Binding this site means satisfying two kinds of surface at once. The target, an EthD domain-containing protein from Clonostachys, presents a greasy patch of leucine, phenylalanine and proline side chains, ringed by acidic residues and by loops whose backbone polar groups need partners. A binder has to fill the first without leaving the second unpaired. The structures and binding outcomes described here were all computed; none was measured in a laboratory.

Target sequence: MFSQSNITVLYQSCPDGNGSFNIEYYVEKHMKLVEKAWKAVGIQAWQVIKFAGQPAGSPQPYCAAAIVTFDSRDGAERALQAEETKEVFGDVPNFTNLTPLLMTGDVSGRWVTSSSEQC

The starting design was a 93-residue minibinder, a pair of helices joined by a loop and very rich in arginine and lysine.

Starting binder sequence: QRERRRRRRRDARESREALRFARKQARGIFKIIMKRLRKNRKKKGKGKGKGKKKKKIPFTKRQLRRQLRWLFWFFRQMYELRVRRARRRRRRQ

In its modelled complex, the binder's W70, L71 and F74 on helix 2 covered the target's F89, P100 and L102. Further along that helix, R82 and R85 reached polar and acidic groups around Q81 and E77. Nearer its beginning, Q63 and Q67 hydrogen-bonded to the target's loops. The connecting loop laid I57 and F59 near N97, and helix 1 added I33 against P93 and a salt bridge from R36 to D91. This was the first working design.

### Trial 1: R to Y at position 66, Q to F at position 67

The variant with R to Y at position 66 and Q to F at position 67, scored against the target, showed a predicted loss in affinity. Both residues sit on helix 2, facing the T96–P100 stretch. Y66 rested on T99 more fully than R66 had. Q67 had used its side chain to hydrogen-bond to the backbone of T96 and L98; F67 touched V92 and P100 instead. Phenylalanine cannot replace those hydrogen bonds, which probably contributed, though the pair was not separated. The working design was kept.

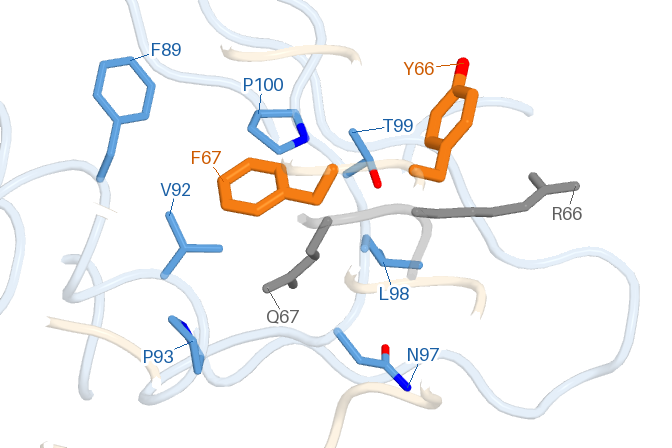
Q to F at position 67 and R to Y at position 66, with the old side chains in gray, the new ones in orange and target residues including V92, T99 and P100 in blue. The close-ups each come from a single predicted structure, whose polar contacts are dashed; the text follows the consensus of the predictions, so the two can differ.

### Trial 2: N to G at position 40, R to K at position 85

The effect of N to G at position 40 with R to K at position 85, judged against the working design, was a predicted reduction in binding. Position 40, at the end of helix 1, had no lasting contact with the target before or after. On helix 2, R85 had formed salt bridges with the target's D74 and E77, despite having R78 close by; K85 kept only the one with D74. The lost charge pairing may explain the result, but a glycine can also loosen a helix end, so the cause stayed open. The working design did not change.

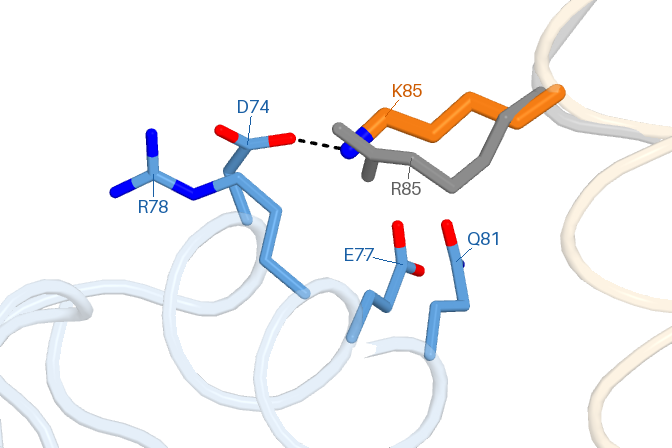
R to K at position 85, shown near the target's D74, E77, R78 and Q81.

### Trial 3: R to H at position 82

On helix 2, R to H at position 82 in the binder was predicted to weaken binding to the target. R82 had lain against the target's Q81 while its side chain hydrogen-bonded to that residue's backbone. H82 still touched Q81 but lost the hydrogen bond. Histidine is shorter and mostly uncharged, so it was likely a poorer partner for this polar spot. The working design stood.

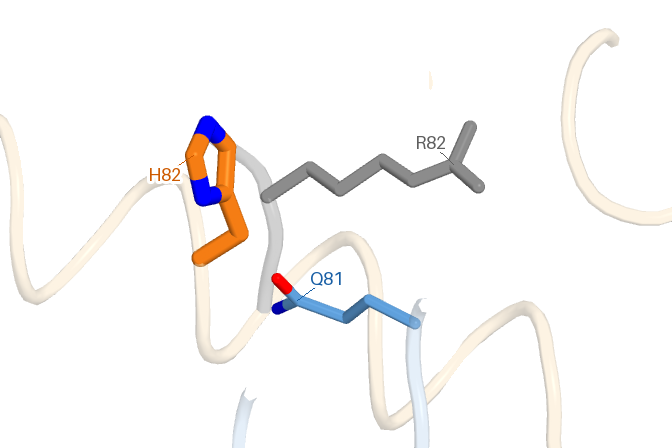
R to H at position 82, beside the target's Q81.

### Trial 4: W to F at position 70, M to L at position 78

The variant with W to F at position 70 and M to L at position 78, scored against the target, showed a predicted loss in affinity. W70 had touched F89, T99, P100 and L102, and its side chain had hydrogen-bonded to the backbone of P100. F70 gave up that bond and met P100, L101 and L102. L78 touched the same target residues as M78 had, L80 and Q81. The trial alone could not say which substitution was responsible, and the working design was retained.

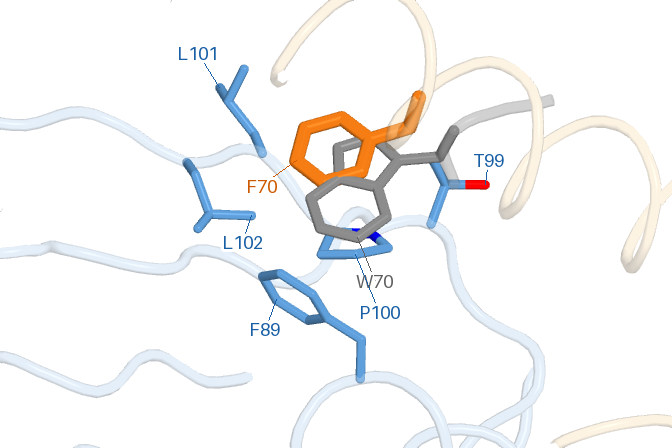
W to F at position 70, with the target's F89, T99, P100, L101 and L102.

### Trial 5: R to K at position 85

The effect of R to K at position 85 on binding, judged against the working design, was a predicted reduction. This was the helix 2 substitution from trial 2, now without the glycine. K85 held its salt bridge with the target's E77 but lost the one with D74. Lysine carries the same charge as arginine but has fewer groups to share between acidic partners, a likely reason for the loss. The working design stayed as it was.

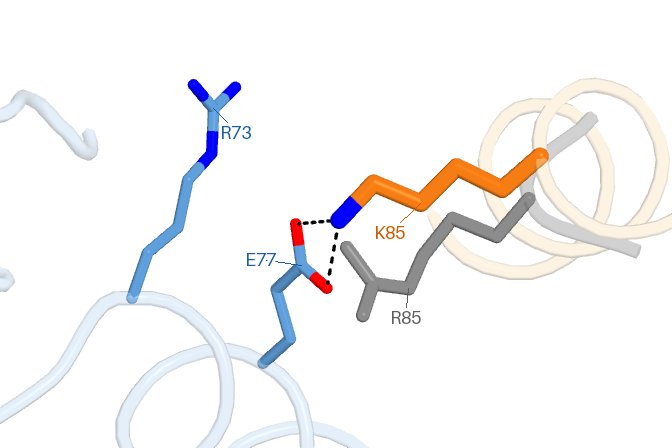
R to K at position 85, with the old binder laid onto the new pose and the target's R73 and E77 drawn.

### Trial 6: W to F at position 70

On helix 2, W to F at position 70 in the binder was predicted to strengthen binding to the target. F70 kept the contacts with F89, P100 and L102, while losing T99 and the hydrogen bond to the backbone of P100. The smaller, wholly nonpolar ring apparently suited this greasy patch better. Set beside trial 4, the result also suggests that M to L at position 78 had been costly there. F70 was carried forward in a new working design.

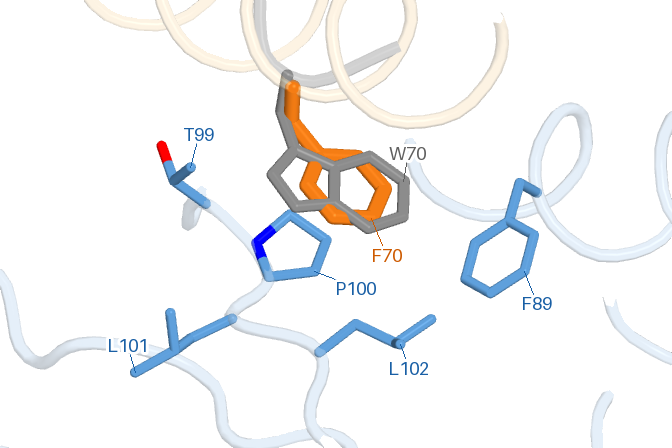
W to F at position 70 on its own, with the target's F89, T99, P100, L101 and L102.

### Trial 7: K to R at position 39

The variant K to R at position 39, scored against the target, showed essentially no predicted change in affinity. The residue lies near the end of helix 1, and neither side chain made a steady contact with the target. Swapping one positive charge for another, away from the interface, would be expected to matter little. The working design kept K39.

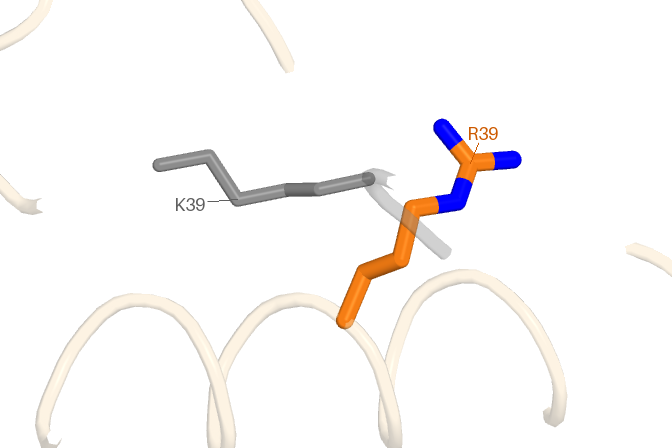
K to R at position 39, with the old binder laid onto the new pose and no target residue close enough to be drawn.

### Trial 8: I to V at position 29

The effect of I to V at position 29 on binding, judged against the working design, was predicted to be about neutral. This helix 1 residue had touched the target's G90; V29 met K86 and F89. Elsewhere, R82 lost its contact with Q81 and the hydrogen bond to its backbone, while L37 gained P93. Both side chains are nonpolar and close in size, which probably kept the effect small. I29 remained in the working design.

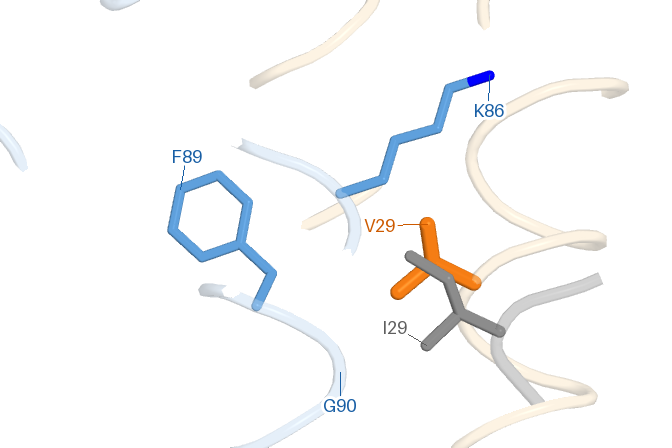
I to V at position 29, near the target's K86, F89 and G90.

### Trial 9: P to R at position 58, Q to Y at position 67

Together, P to R at loop position 58 and Q to Y at helix 2 position 67 in the binder were predicted to weaken binding to the target. R58 kept the hydrogen bond that P58 had made from its own backbone to N97. Y67 lost the side-chain hydrogen bonds to the backbone of T96 and L98, made one to the backbone of F89, and rested on V92 and P100. As with phenylalanine in trial 1, an aromatic ring here came with the loss of glutamine's loop contacts, a plausible cause that this pair did not isolate. The working design was unchanged.

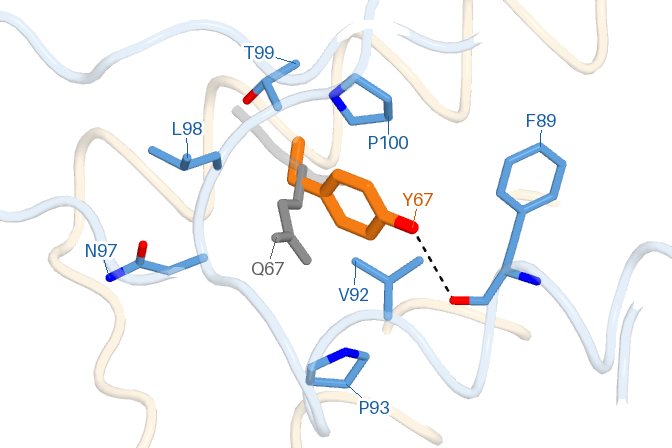
Q to Y at position 67, with target residues including F89, V92, T99 and P100.

### Trial 10: L to Y at position 81

The variant L to Y at position 81, scored against the target, showed a predicted loss in affinity. From helix 2, L81 had nestled against the target's E77, L80 and Q81. Y81 kept only a slight touch on Q81, and R85 lost its salt bridge with E77. A bulkier side chain with a polar hydroxyl seems to have fitted poorly where a compact, nonpolar one had sat. The working design kept L81.

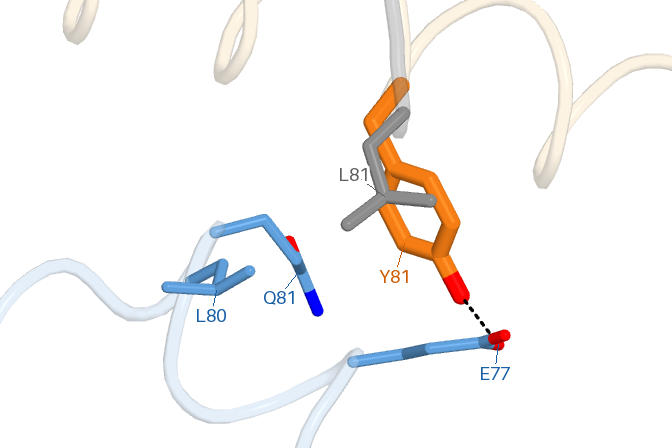
L to Y at position 81, with the target's E77, L80 and Q81.

### Trial 11: R to Q at position 82

The effect of R to Q at position 82 on binding, judged against the working design, was a predicted reduction. R82 now also had a salt bridge with the target's E83, though K86 lay uncomfortably near. Q82 lost that salt bridge and the hydrogen bond to the backbone of Q81, leaving only a faint contact with Q81. Glutamine is polar but shorter and uncharged; like histidine in trial 3, it probably could not replace arginine's reach and charge. The working design was kept.

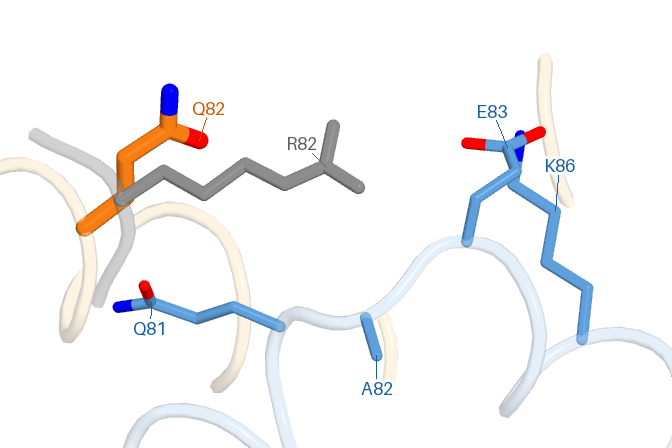
R to Q at position 82, with the target's Q81, A82, E83 and K86.

### Trial 12: M to H at position 78, R to Y at position 85

On helix 2, M to H at position 78 and R to Y at position 85 in the binder were together predicted to weaken binding to the target. M78 had touched L80, Q81 and K86; H78 met E77 and L80. R85 lost its salt bridges with D74 and E77, and Y85 lay against R73 instead. Losing a positive charge beside acidic residues probably hurt, but the whole binder also shifted, so the shares could not be divided. The working design stayed in place.

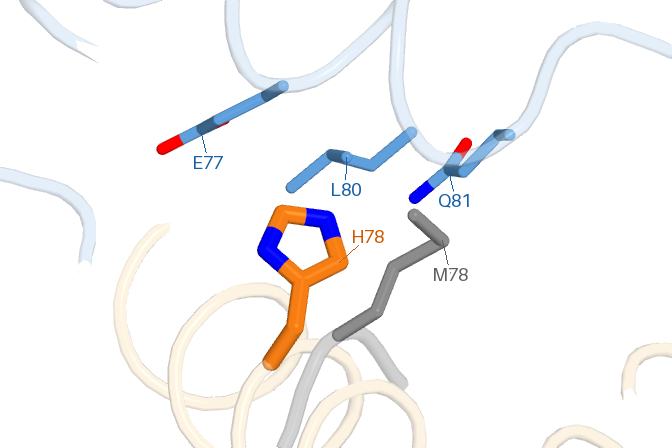
M to H at position 78, with the old binder laid onto the new pose and the target's E77, L80 and Q81 drawn.

### Trial 13: F to M at position 59, Q to K at position 63

The variant with F to M at position 59 and Q to K at position 63, scored against the target, showed a predicted gain in affinity. In the connecting loop, M59 kept F59's contacts with P93 and N97. At the start of helix 2, Q63 had hydrogen-bonded to N97 and to the backbone of N18; K63 gave these up for a salt bridge with D16, still touching N97. The new charge pairing is a likely contributor, but the binder also shifted and neither substitution was tested alone. Both were carried forward.

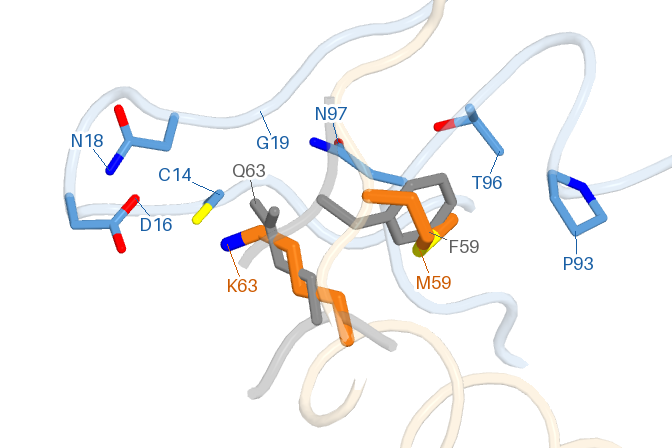
Q to K at position 63 and F to M at position 59, with target residues including D16, N18, P93 and N97.

### Trial 14: G to E at position 28, M to L at position 78

The effect of G to E at position 28 with M to L at position 78, judged against the working design, was a large predicted reduction in binding. On helix 1, E28 formed a salt bridge with the target's K86 but also sat near E83, a like charge. On helix 2, M78 had touched E77, L80 and T104; L78 met L80 and Q81. Repulsion from E83 may have contributed, as may the loss of methionine's longer side chain, but the contacts do not account clearly for so large a drop. The working design held.

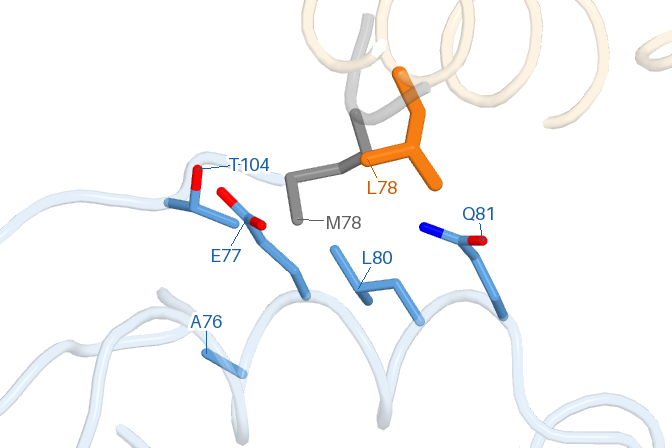
M to L at position 78, with the target's A76, E77, L80, Q81 and T104.

### Trial 15: R to N at position 36

On helix 1, R to N at position 36 in the binder was predicted to leave binding to the target about as it was. R36 had formed a salt bridge with D91; N36 lost it and only grazed G90 and N94. Why so little changed is not evident from the contacts, though the salt bridge may have been worth little overall. R36 stayed in the working design.

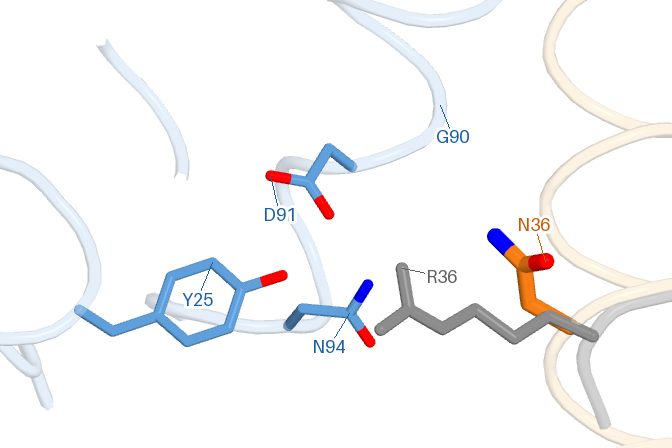
R to N at position 36, with the target's Y25, G90, D91 and N94.

### Trial 16: K to V at position 56

The variant K to V at position 56, scored against the target, showed about no predicted change in affinity. This loop residue comes just before I57, but neither lysine nor valine made a steady contact with the target. With no partner in reach, exchanging charge for a nonpolar side chain had little to act on. K56 was kept.

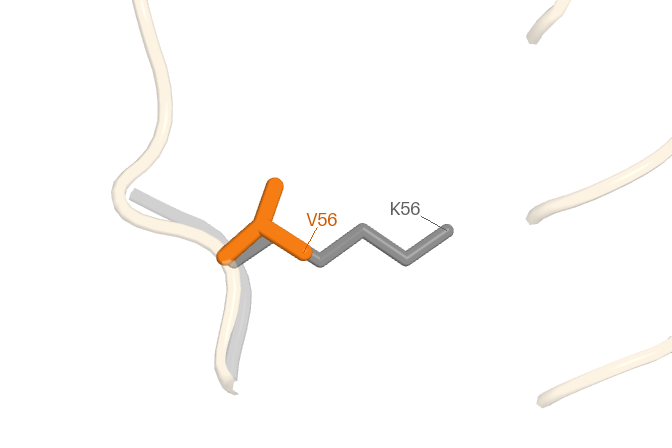
K to V at position 56, with no target residue close enough to be drawn.

### The best design

The best design was the one set in trial 13, carrying W to F at position 70, F to M at position 59 and Q to K at position 63. Its predicted binding was far better than that of the starting design.

Final binder sequence: QRERRRRRRRDARESREALRFARKQARGIFKIIMKRLRKNRKKKGKGKGKGKKKKKIPMTKRKLRRQLRFLFWFFRQMYELRVRRARRRRRRQ

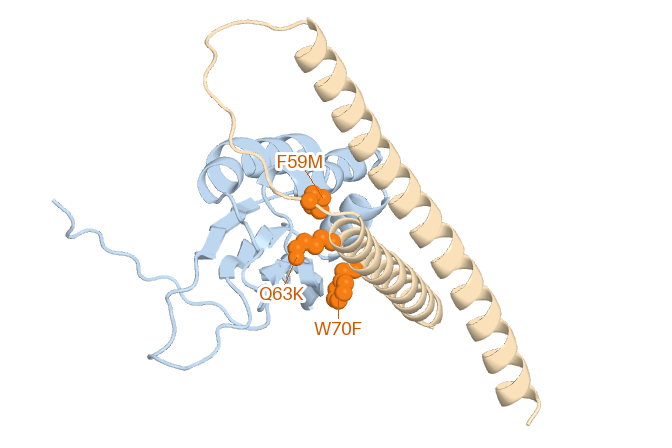
The whole final complex, with the target in pale blue, the binder in pale orange and the side chains that differ from the start as orange spheres.

### What this target wants from a binder

The predictions favored a nonpolar core on helix 2. Phenylalanine at position 70 did better than tryptophan against the patch around P100, and leucine at position 81 did better than tyrosine. At position 78, methionine is the safer choice: leucine accompanied losses in both of its trials, and histidine in its one, although always beside another substitution. F74, never varied, sat deep among L80, L102 and M103 in the final model.

Around that core, the polar positions called for particular side chains. Arginine was favored at position 82 over histidine and glutamine, and at position 85 over lysine, near the target's E77. Glutamine at position 67 reached the backbone of T96 and L98; both aromatic replacements came with losses, though never alone. Lysine at position 63, facing D16, and methionine at position 59, beside P93 and N97, were favored as a pair, so their separate worth is unknown.

Positions 29, 36, 39 and 56 tolerated the single changes tried, and offer room to adjust other properties. The predictions advise against giving up hydrogen bonds to the T96–L98 loop for aromatic bulk, or trimming the arginines near E77 and Q81. They also urge caution about a negative charge at position 28, close to E83, though that was tested only alongside a change at position 78.